Researcher: The target is a protein-glutamate methylesterase from Bacillaceae.

Target sequence: MKINKKIICIGTSTGGPRALQTVLTQLPENLPAPIVIVQHMPPTFTKSLANRLDAICEIAVKEAEDGEELQNGVAYIAPGGKHLKVVEAGLRLVANITEEPTVNGHRPSVDVLFHSASLLDPYDKIAVIMTGMGADGAAGLIEMKQRGETHAIAEAEASCIVFGMPRAAVNTGMVDTIVELDQIASHILKYIG

Starting antibody Fv, numbered sequentially along each chain: VH: EVQLVESGGGLVQPDGSLRLSCAVSGYSISGGYLWNWIRQAPGKGLEWVASVFLADVTDYNPSVKGRITISRDDSKNTFYLQMNSLRAEDTAVYYCARNFFEKGKQAADVWGQGTLVTVSS VL: DIQLTQSPSSLSASVGDRVTITCRASQSISTSRKTYLNWYQQKPGKAPKLLIYAASTLHSGVPSRFSGSGSGTDFTLTISSLQPEDFATYYCQQIRRLPPTFGQGTKVEIK

Predicted structure:
């Protein structure tokens, strides 16, 4: 019997709020995994983004709090100005919020989140990189693919506002699926279940 | 006290264009609320038209898609509705409204007074 | 689109009466955690005013004679003792799916 716990990890930047709205509103309330999200965004905006998404989604959406246990059917957005990591605490999966220096010029950084997720075992992971400038997430994706079972999805150029972060992810050779924005949720659901 | 004031309504010919403004006072439009246009044809009910959120995330009613654009200008604390290719069915009082968010709930808690747009030849 | 049908379309009532207005959605606008139904009051020549959100939560400053109930597809607005200022048109609104939609309205008139 081989049923691993699951986690969905998402990285976005420029155009990300619209992309997150498109993906998260298609997910059912009984989603059998937590979602952890880095959107490159200033501190005053990540709470507002979480509140908006929470109001329109069937899943719950919140800004991540340090030390909380991650729940299925809940999306956790890294607070602007801080890093979000996922860590195991006994049998619980816990959010860890830190104020360590910027990575790739960002705090929160997708690479920080993805690196922490790469250390989880035995989790089946879905890594999603959508529209954004730069290359944040590419190094972390390599780690996730090398250290365990990860299905990697990148947003296709045709739907990106900025085809930077998805292009960098594709260039690693580690991406399994490239699809347009409106198809990302259905692919997440395919691989999670 | 938060107030919303619409302007720019008036008489316009079919296939014409009009730009409505909603001036916001007592709160910054960059503050994380959802900003809406909602219209009401004479003697009829309410119809949502469009919304704009932070990072210029917009949504439109399919009935007006392609003819109407919502936008915001944070420096003027104002958001806009650009209406093109106007038709008789676009005749209505246009309200601007603000939605709050609270623990997964939302509703329009502040409304402007409305501005009348009449499309007739 | 999710259609909302209000009943009755109009009613006549006296001050002090208990008034009940229903709103039926063409598909469920509830999940196990959330209900996506708001109620608004509109007087002639005025903008709508929020009464109730999330089916049953009374908005700040709204008199306690207003209450809301329901889930799934069937919702009710109740005015326990009608006051002179309550003669207006009432609208339900769903916000579960784009486009958000309103019921056709229920006009409450003096008998």
């Amino acid at each position: 019997m081989k049923i691993n716990k699951k986690i969905i990890c998402i990285g976005t930047s420029t155009g990300g709020p619209r992309a997150l709205q498109t993906v998260l509103t298609q997910l059912p309330e009984n989603l059998p995994a937590p979602i952890v999200i880095v959107q490159h965004m200033p501190p005053t905006f990540t709470k507002s983004l979480a509140n908006r998404l929470d109001a329109i989604c069937e899943i719950a959406v919140k800004e991540a709090e340090d030390g909380e246990e991650l729940q299925n059917g809940v999306a956790y957005i890294a607070p602007g100005g801080k890093h979000l990591k996922v860590v195991e605490a006994g049998l619980r999966l816990v959010a860890n919020i830190t104020e360590e220096p910027t990575v790739n010029g960002h705090r929160p950084s997708v690479d920080v989140l993805f690196h922490s997720a790469s250390l989880l075992d035995p989790y089946d992971k879905i890594a999603v990189i959508m529209t954004g400038m730069g290359a944040d997430g590419a190094a972390g994706l390599i780690e996730m693919k090398q250290r365990g079972e990860t299905h990697a999805i990148a947003e296709a150029e045709a739907s990106c506002i900025v085809f930077g972060m998805p292009r960098a992810a594709v260039n690693t050779g580690m991406v399994d699926t490239i699809v347009e924005l409106d198809q990302i949720a259905s692919h997440i659901l395919k691989y999670i279940g | 006290e938060v107030q919303l004031v619409e302007s720019g309504g008036g008489l316009v010919q079919p296939d014409g264009s009009l730009r409505l403004s909603c001036a916001v006072s007592g709160y910054s439009i960059s503050g994380g609320y959802l900003w809406n246009w909602i219209r009401q044809a004479p003697g009829k009910g309410l119809e949502w038209v469009a919304s704009v959120f932070l990072a210029d995330v917009t949504d439109y009613n399919p009935s007006v898609k392609g003819r109407i654009t919502i936008s915001r200008d944070d420096s003027k604390n104002t958001f806009y509705l650009q209406m093109n290719s106007l038709r008789a069915e676009d005749t209505a009082v246009y309200y601007c409204a603000r939605n709050f968010f609270e623990k997964g709930k939302q509703a329009a808690d502040v409304w402007g007074q409305g501005t009348l747009v009449t499309v007739s030849s | 689109d999710i259609q909302l049908t209000q009943s009755p379309s109009s009613l006549s009532a006296s001050v002090g009466d208990r008034v009940t207005i229903t709103c039926r959605a063409s598909q469920s606008i509830s999940t196990s955690r959330k209900t996506y139904l708001n109620w608004y009051q509109q007087k002639p020549g005025k903008a709508p005013k929020l009464l109730i959100y999330a089916a049953s939560t009374l908005h700040s400053g709204v008199p306690s004679r207003f209450s809301g109930s329901g889930s799934g597809t069937d919702f009710t607005l109740t005015i326990s003792s009608l006051q002179p200022e309550d003669f207006a048109t009432y609208y339900c609104q769903q916000i579960r799916r784009l486009p958000p939609t309103f019921g056709q309205g229920t006009k409450v008139e003096i008998k």

Modeller: The structures and the effect of every swap are computed predictions, not measurements.

Researcher: What does heavy F101W, in CDR-H3, do?

Modeller: This mutant is expected to be a much weaker binder than the starting design. Heavy Phe101 rests against the target's helical residues Asn51, Arg52 and Ala55. With tryptophan there is no reliable pose to inspect, though the larger double ring may be too bulky for that spot.

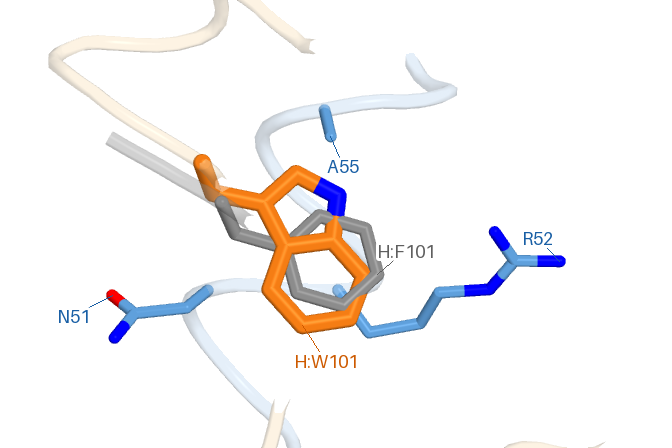
Heavy F101W beside target Asn51, Arg52 and Ala55, with the old side chain gray, the new one orange and target residues blue. These views use one predicted model apiece and draw its polar contacts as dashes; the text follows the consensus of the predictions, so the two can differ.

Researcher: How about light T31Y, in CDR-L1?

Modeller: A much weaker binder is expected. Light Thr31 lies against Glu58 in a target loop, and the tyrosine mutant cannot be placed on the target with confidence. Perhaps a large ring crowds this edge of the interface.

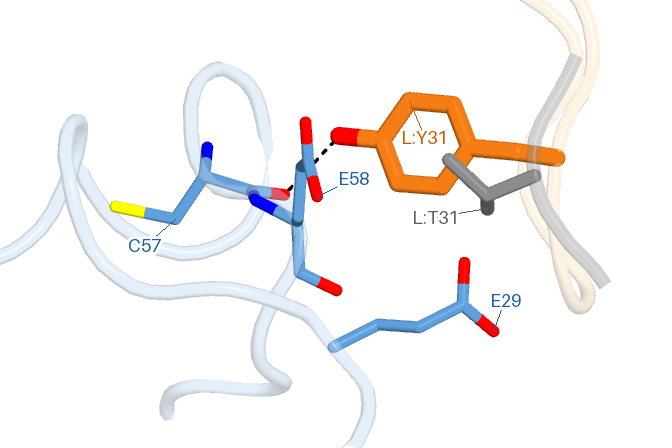
Light T31Y with target Glu29, Cys57 and Glu58.

Researcher: And heavy F101L?

Modeller: It is expected to bind far more weakly, so the starting design remains the incumbent. No dependable pose emerges to compare with heavy Phe101's packing. Leucine is still hydrophobic but lacks the flat ring, which suggests that shape matters against this helix.

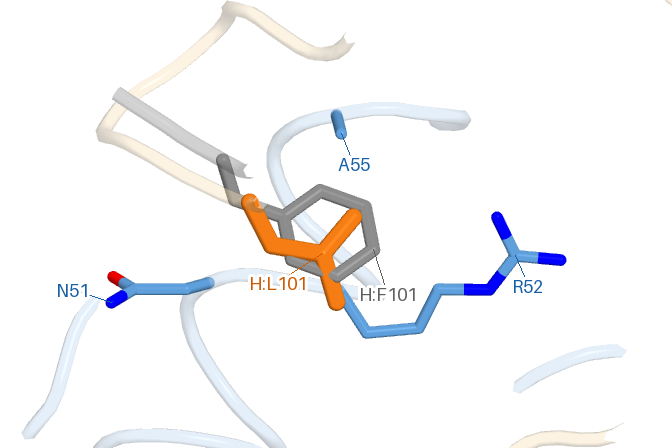
Heavy F101L with target Asn51, Arg52 and Ala55.

Researcher: What happens with heavy L34E, in CDR-H1?

Modeller: This one is expected to be a much stronger binder, and it becomes the incumbent. Heavy Leu34 only packs against target Arg52, whereas glutamate forms a salt bridge with it. Giving that positive charge a negative partner is the likely benefit. Nearby, the contact with target Pro17 passes from heavy Ala55 to heavy Leu54.

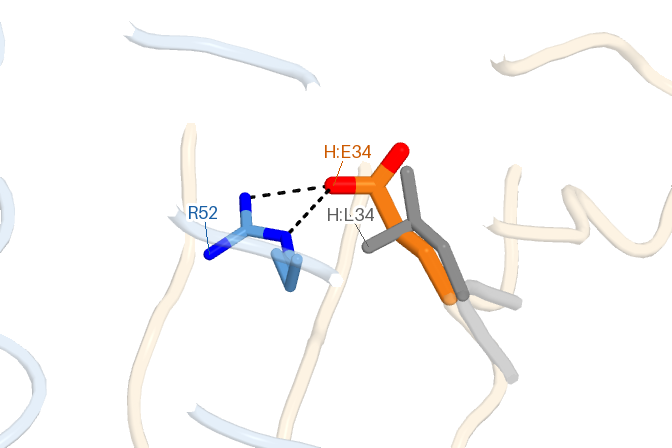
Heavy L34E with target Arg52.

Researcher: What about light I95V, in CDR-L3?

Modeller: The mutant is expected to be a stronger binder, so the swap joins heavy L34E in the incumbent. Neither isoleucine nor the smaller valine touches the target consistently. Elsewhere, light Lys34 gains a hydrogen bond to the backbone of target Ile59, and light Arg33 leaves target Ala60. The effect may be indirect, as the contacts offer no clear explanation.

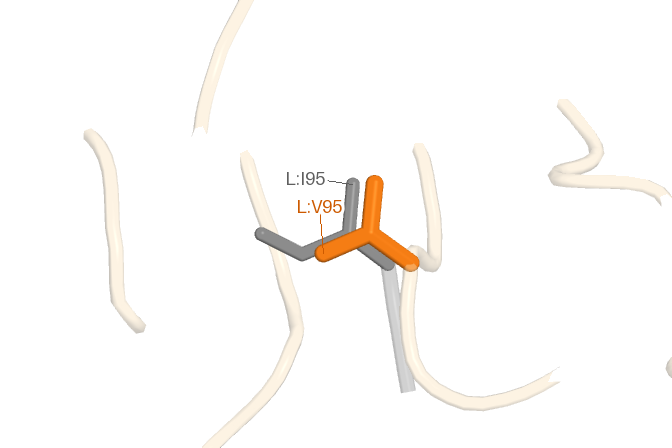
Light I95V, with no target residue near enough to draw.

Researcher: How does heavy F101I fare?

Modeller: It is expected to be a much weaker binder than the incumbent. Of phenylalanine's three target partners, isoleucine keeps Asn51 and gives up Arg52 and Ala55. The wider interface shifts too: among other changes, light Tyr36 loses its hydrogen bond to the backbone of target Cys57, and heavy Leu54 meets target Phe45. A branched side chain apparently cannot cover the helix as the ring does.

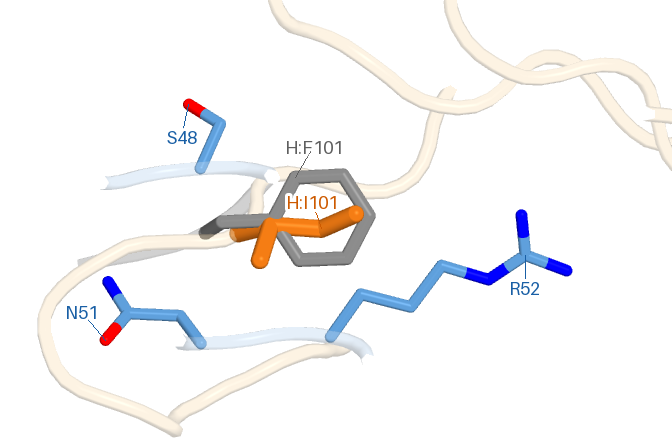
Heavy F101I with target Ser48, Asn51 and Arg52, the old binder overlaid on the new pose.

Researcher: What comes of heavy D59E, in CDR-H2?

Modeller: A weaker binder is expected, and aspartate stays. Heavy Asp59 makes salt bridges with both Arg18 and Arg52 of the target and hydrogen-bonds to its Gln21. Glutamate keeps Arg18 and Gln21 but loses Arg52, and CDR-L1 drops contacts with target Glu29 and Ile59. The charge is unchanged, so the extra methylene probably moves the carboxylate out of position to serve both arginines.

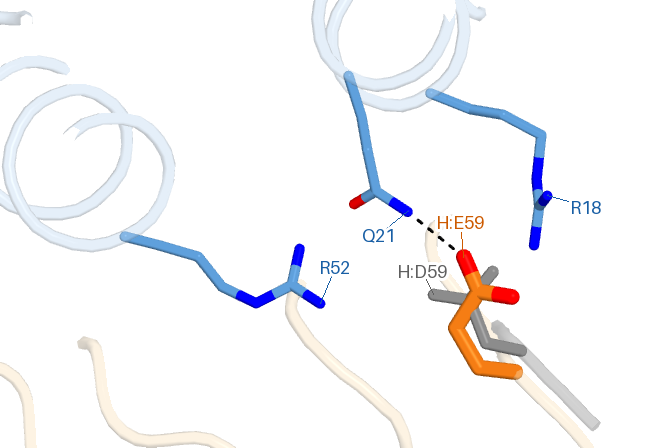
Heavy D59E with target Arg18, Gln21 and Arg52.

Researcher: And light T31N?

Modeller: Predicted binding is about the same, so the incumbent stands. Light Thr31 now touches target Glu29 and Glu58, while asparagine touches only Glu29. The hydrogen bond from light Lys34 to target Ile59 also goes. Neither lost contact seems essential, and a small polar residue appears to fit where tyrosine does not.

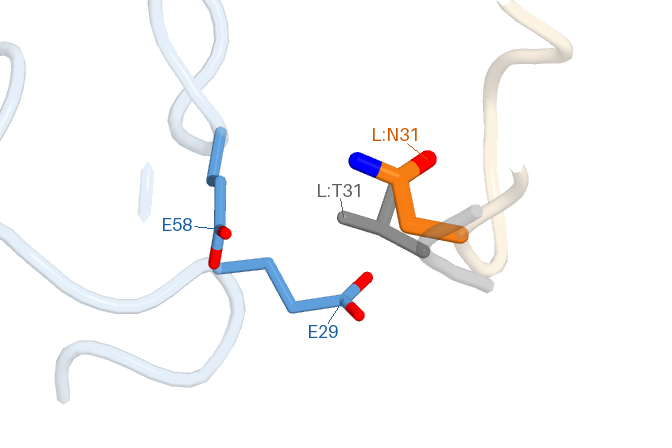
Light T31N with target Glu29 and Glu58.

Researcher: What does light L98S do in CDR-L3?

Modeller: It is expected to bind about as well as the incumbent and is not kept. Light Leu98 only grazes target Gln21, and serine makes no lasting contact, so there is probably little packing to lose. The bond between light Lys34 and target Ile59 again disappears without evident cost.

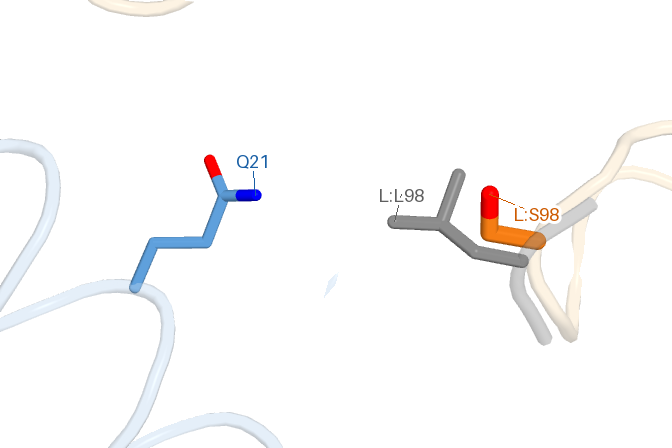
Light L98S with target Gln21.

Researcher: How about light Y36D, in CDR-L1?

Modeller: This is expected to be a stronger binder and becomes the incumbent, carrying heavy L34E and light I95V along. Light Tyr36 hydrogen-bonds to the backbone of target Cys57, whereas aspartate just brushes target Ala55. However, light Arg33 gains a salt bridge with target Asp54 and hydrogen bonds to the backbones of Asp54 and Cys57. Light Lys34 gives up its links to the Asp54 side chain and Ile59, and light Thr31 leaves target Glu29. Removing the ring plausibly lets the loop resettle, with arginine reaching the carbonyls at the end of the target helix.

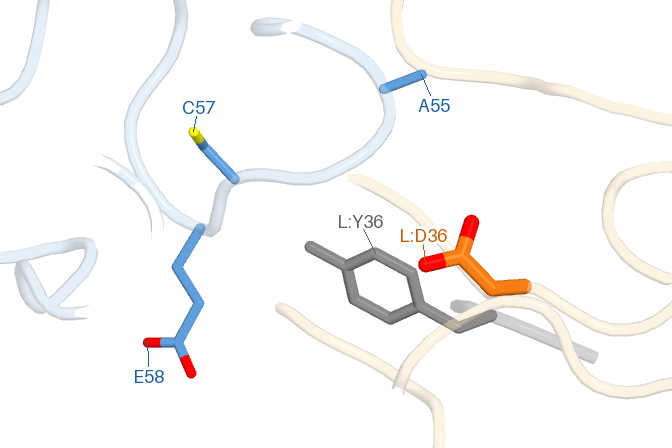
Light Y36D with target Ala55, Cys57 and Glu58.

Researcher: What about heavy F53W, in CDR-H2?

Modeller: Expect a much weaker binder. Heavy Phe53 sits against target Ser48, Leu49 and Arg52, and tryptophan retains only the latter two. That modest change hardly accounts for so large a drop, although the wider ring may fit poorly against the helix.

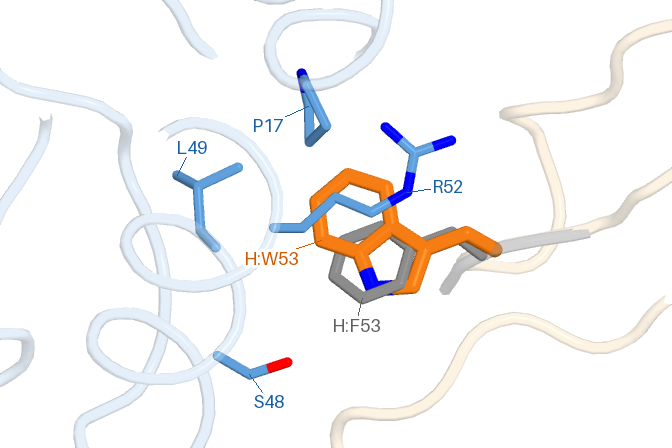
Heavy F53W with target Pro17, Ser48, Leu49 and Arg52.

Researcher: And heavy F101Y?

Modeller: It is expected to be a weaker binder, though the drop is smaller than with the earlier swaps here. Tyrosine packs against target Asn51, Arg52 and Ala55 just as phenylalanine does, so the contacts don't explain the loss. Keeping the six-membered ring may limit the damage, while the added hydroxyl may be awkward to accommodate.

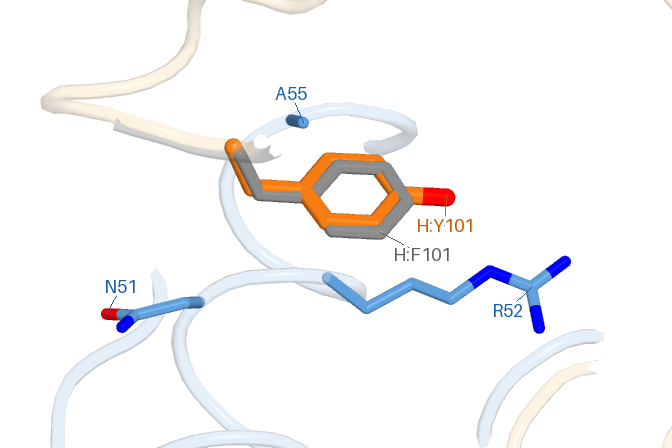
Heavy F101Y with target Asn51, Arg52 and Ala55.

Researcher: What happens with heavy F101V?

Modeller: Much weaker binding is predicted, so phenylalanine stays. Valine still reaches target Asn51 and Arg52 but not Ala55. Together with leucine and isoleucine, it suggests that hydrophobicity alone cannot replace the ring's broad, flat face.

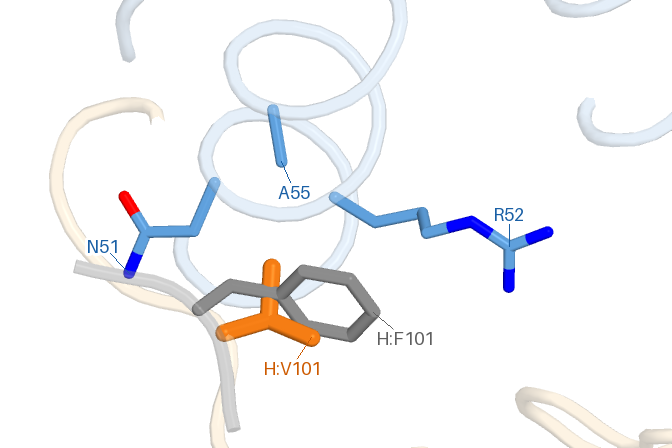
Heavy F101V with target Asn51, Arg52 and Ala55.

Researcher: How does light L98V compare?

Modeller: No real change in binding is expected, and the incumbent keeps leucine. Like serine, valine loses the faint touch on target Gln21. Light Arg97 also loses its salt bridge with target Glu58, which suggests that this pairing is dispensable here.

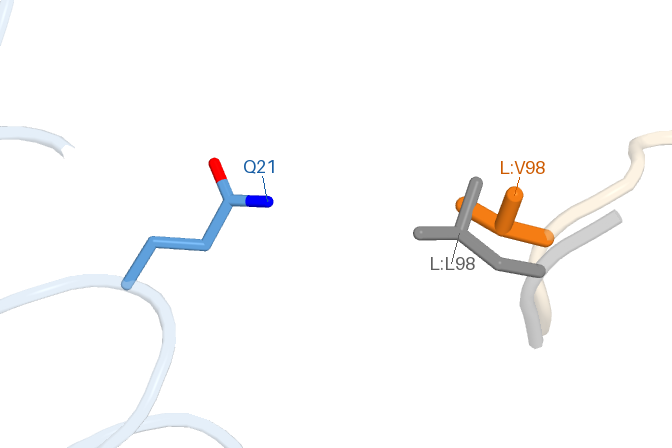
Light L98V with target Gln21.

Researcher: And heavy T58S, in CDR-H2?

Modeller: The mutant is expected to be an equally good binder, and threonine stays. Both residues hydrogen-bond to target Arg18 through their own backbone, which probably explains why removing a side-chain methyl matters so little.

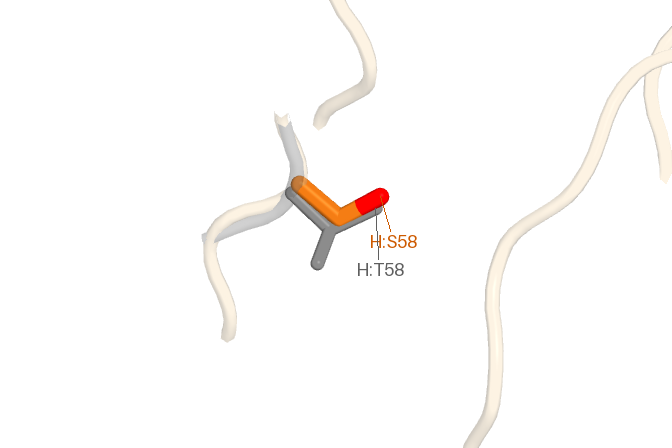
Heavy T58S, with no target residue near enough to draw.

Researcher: Which design is best overall?

Modeller: The incumbent with heavy L34E, light I95V and light Y36D. It has a confidently modelled interface and is expected to be a much stronger binder than the starting design.

Its sequence: VH: EVQLVESGGGLVQPDGSLRLSCAVSGYSISGGYEWNWIRQAPGKGLEWVASVFLADVTDYNPSVKGRITISRDDSKNTFYLQMNSLRAEDTAVYYCARNFFEKGKQAADVWGQGTLVTVSS VL: DIQLTQSPSSLSASVGDRVTITCRASQSISTSRKTDLNWYQQKPGKAPKLLIYAASTLHSGVPSRFSGSGSGTDFTLTISSLQPEDFATYYCQQVRRLPPTFGQGTKVEIK

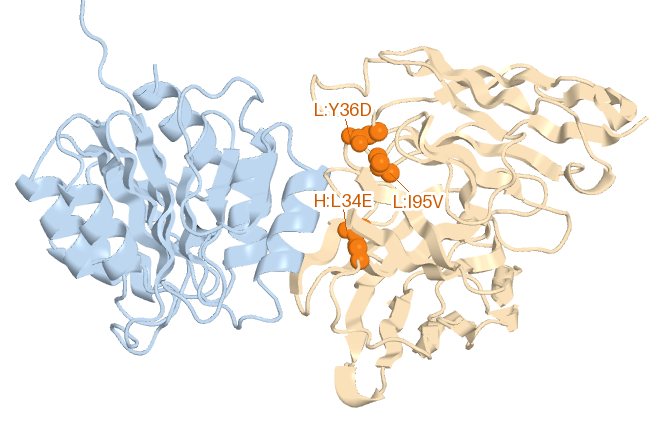
The whole final complex, with the target pale blue, the binder pale orange and the side chains that differ from the start as orange spheres.

Researcher: So what does this target want from a binder?

Modeller: The predictions favor surrounding target Arg52 with acids and flat rings. Glutamate at heavy 34 pairs with it, and the shorter aspartate at heavy 59 bridges it and target Arg18. Phenylalanines at heavy 53 and 101 pack along the helix that carries Arg52.

On the light chain, they favor aspartate over tyrosine at 36, with Arg33 and Lys34 supplying hydrogen bonds around target Asp54 and the neighboring backbone. Valine is preferred to isoleucine at light 95, for unclear reasons. Light 31, light 98 and heavy 58 tolerate the small replacements tried.

The swaps to avoid, by these predictions, are tryptophan at heavy 53, the longer acid at heavy 59 and a bulky tyrosine at light 31. At heavy 101, every alternative tried, whether aliphatic, larger or hydroxylated, is expected to bind more weakly than phenylalanine.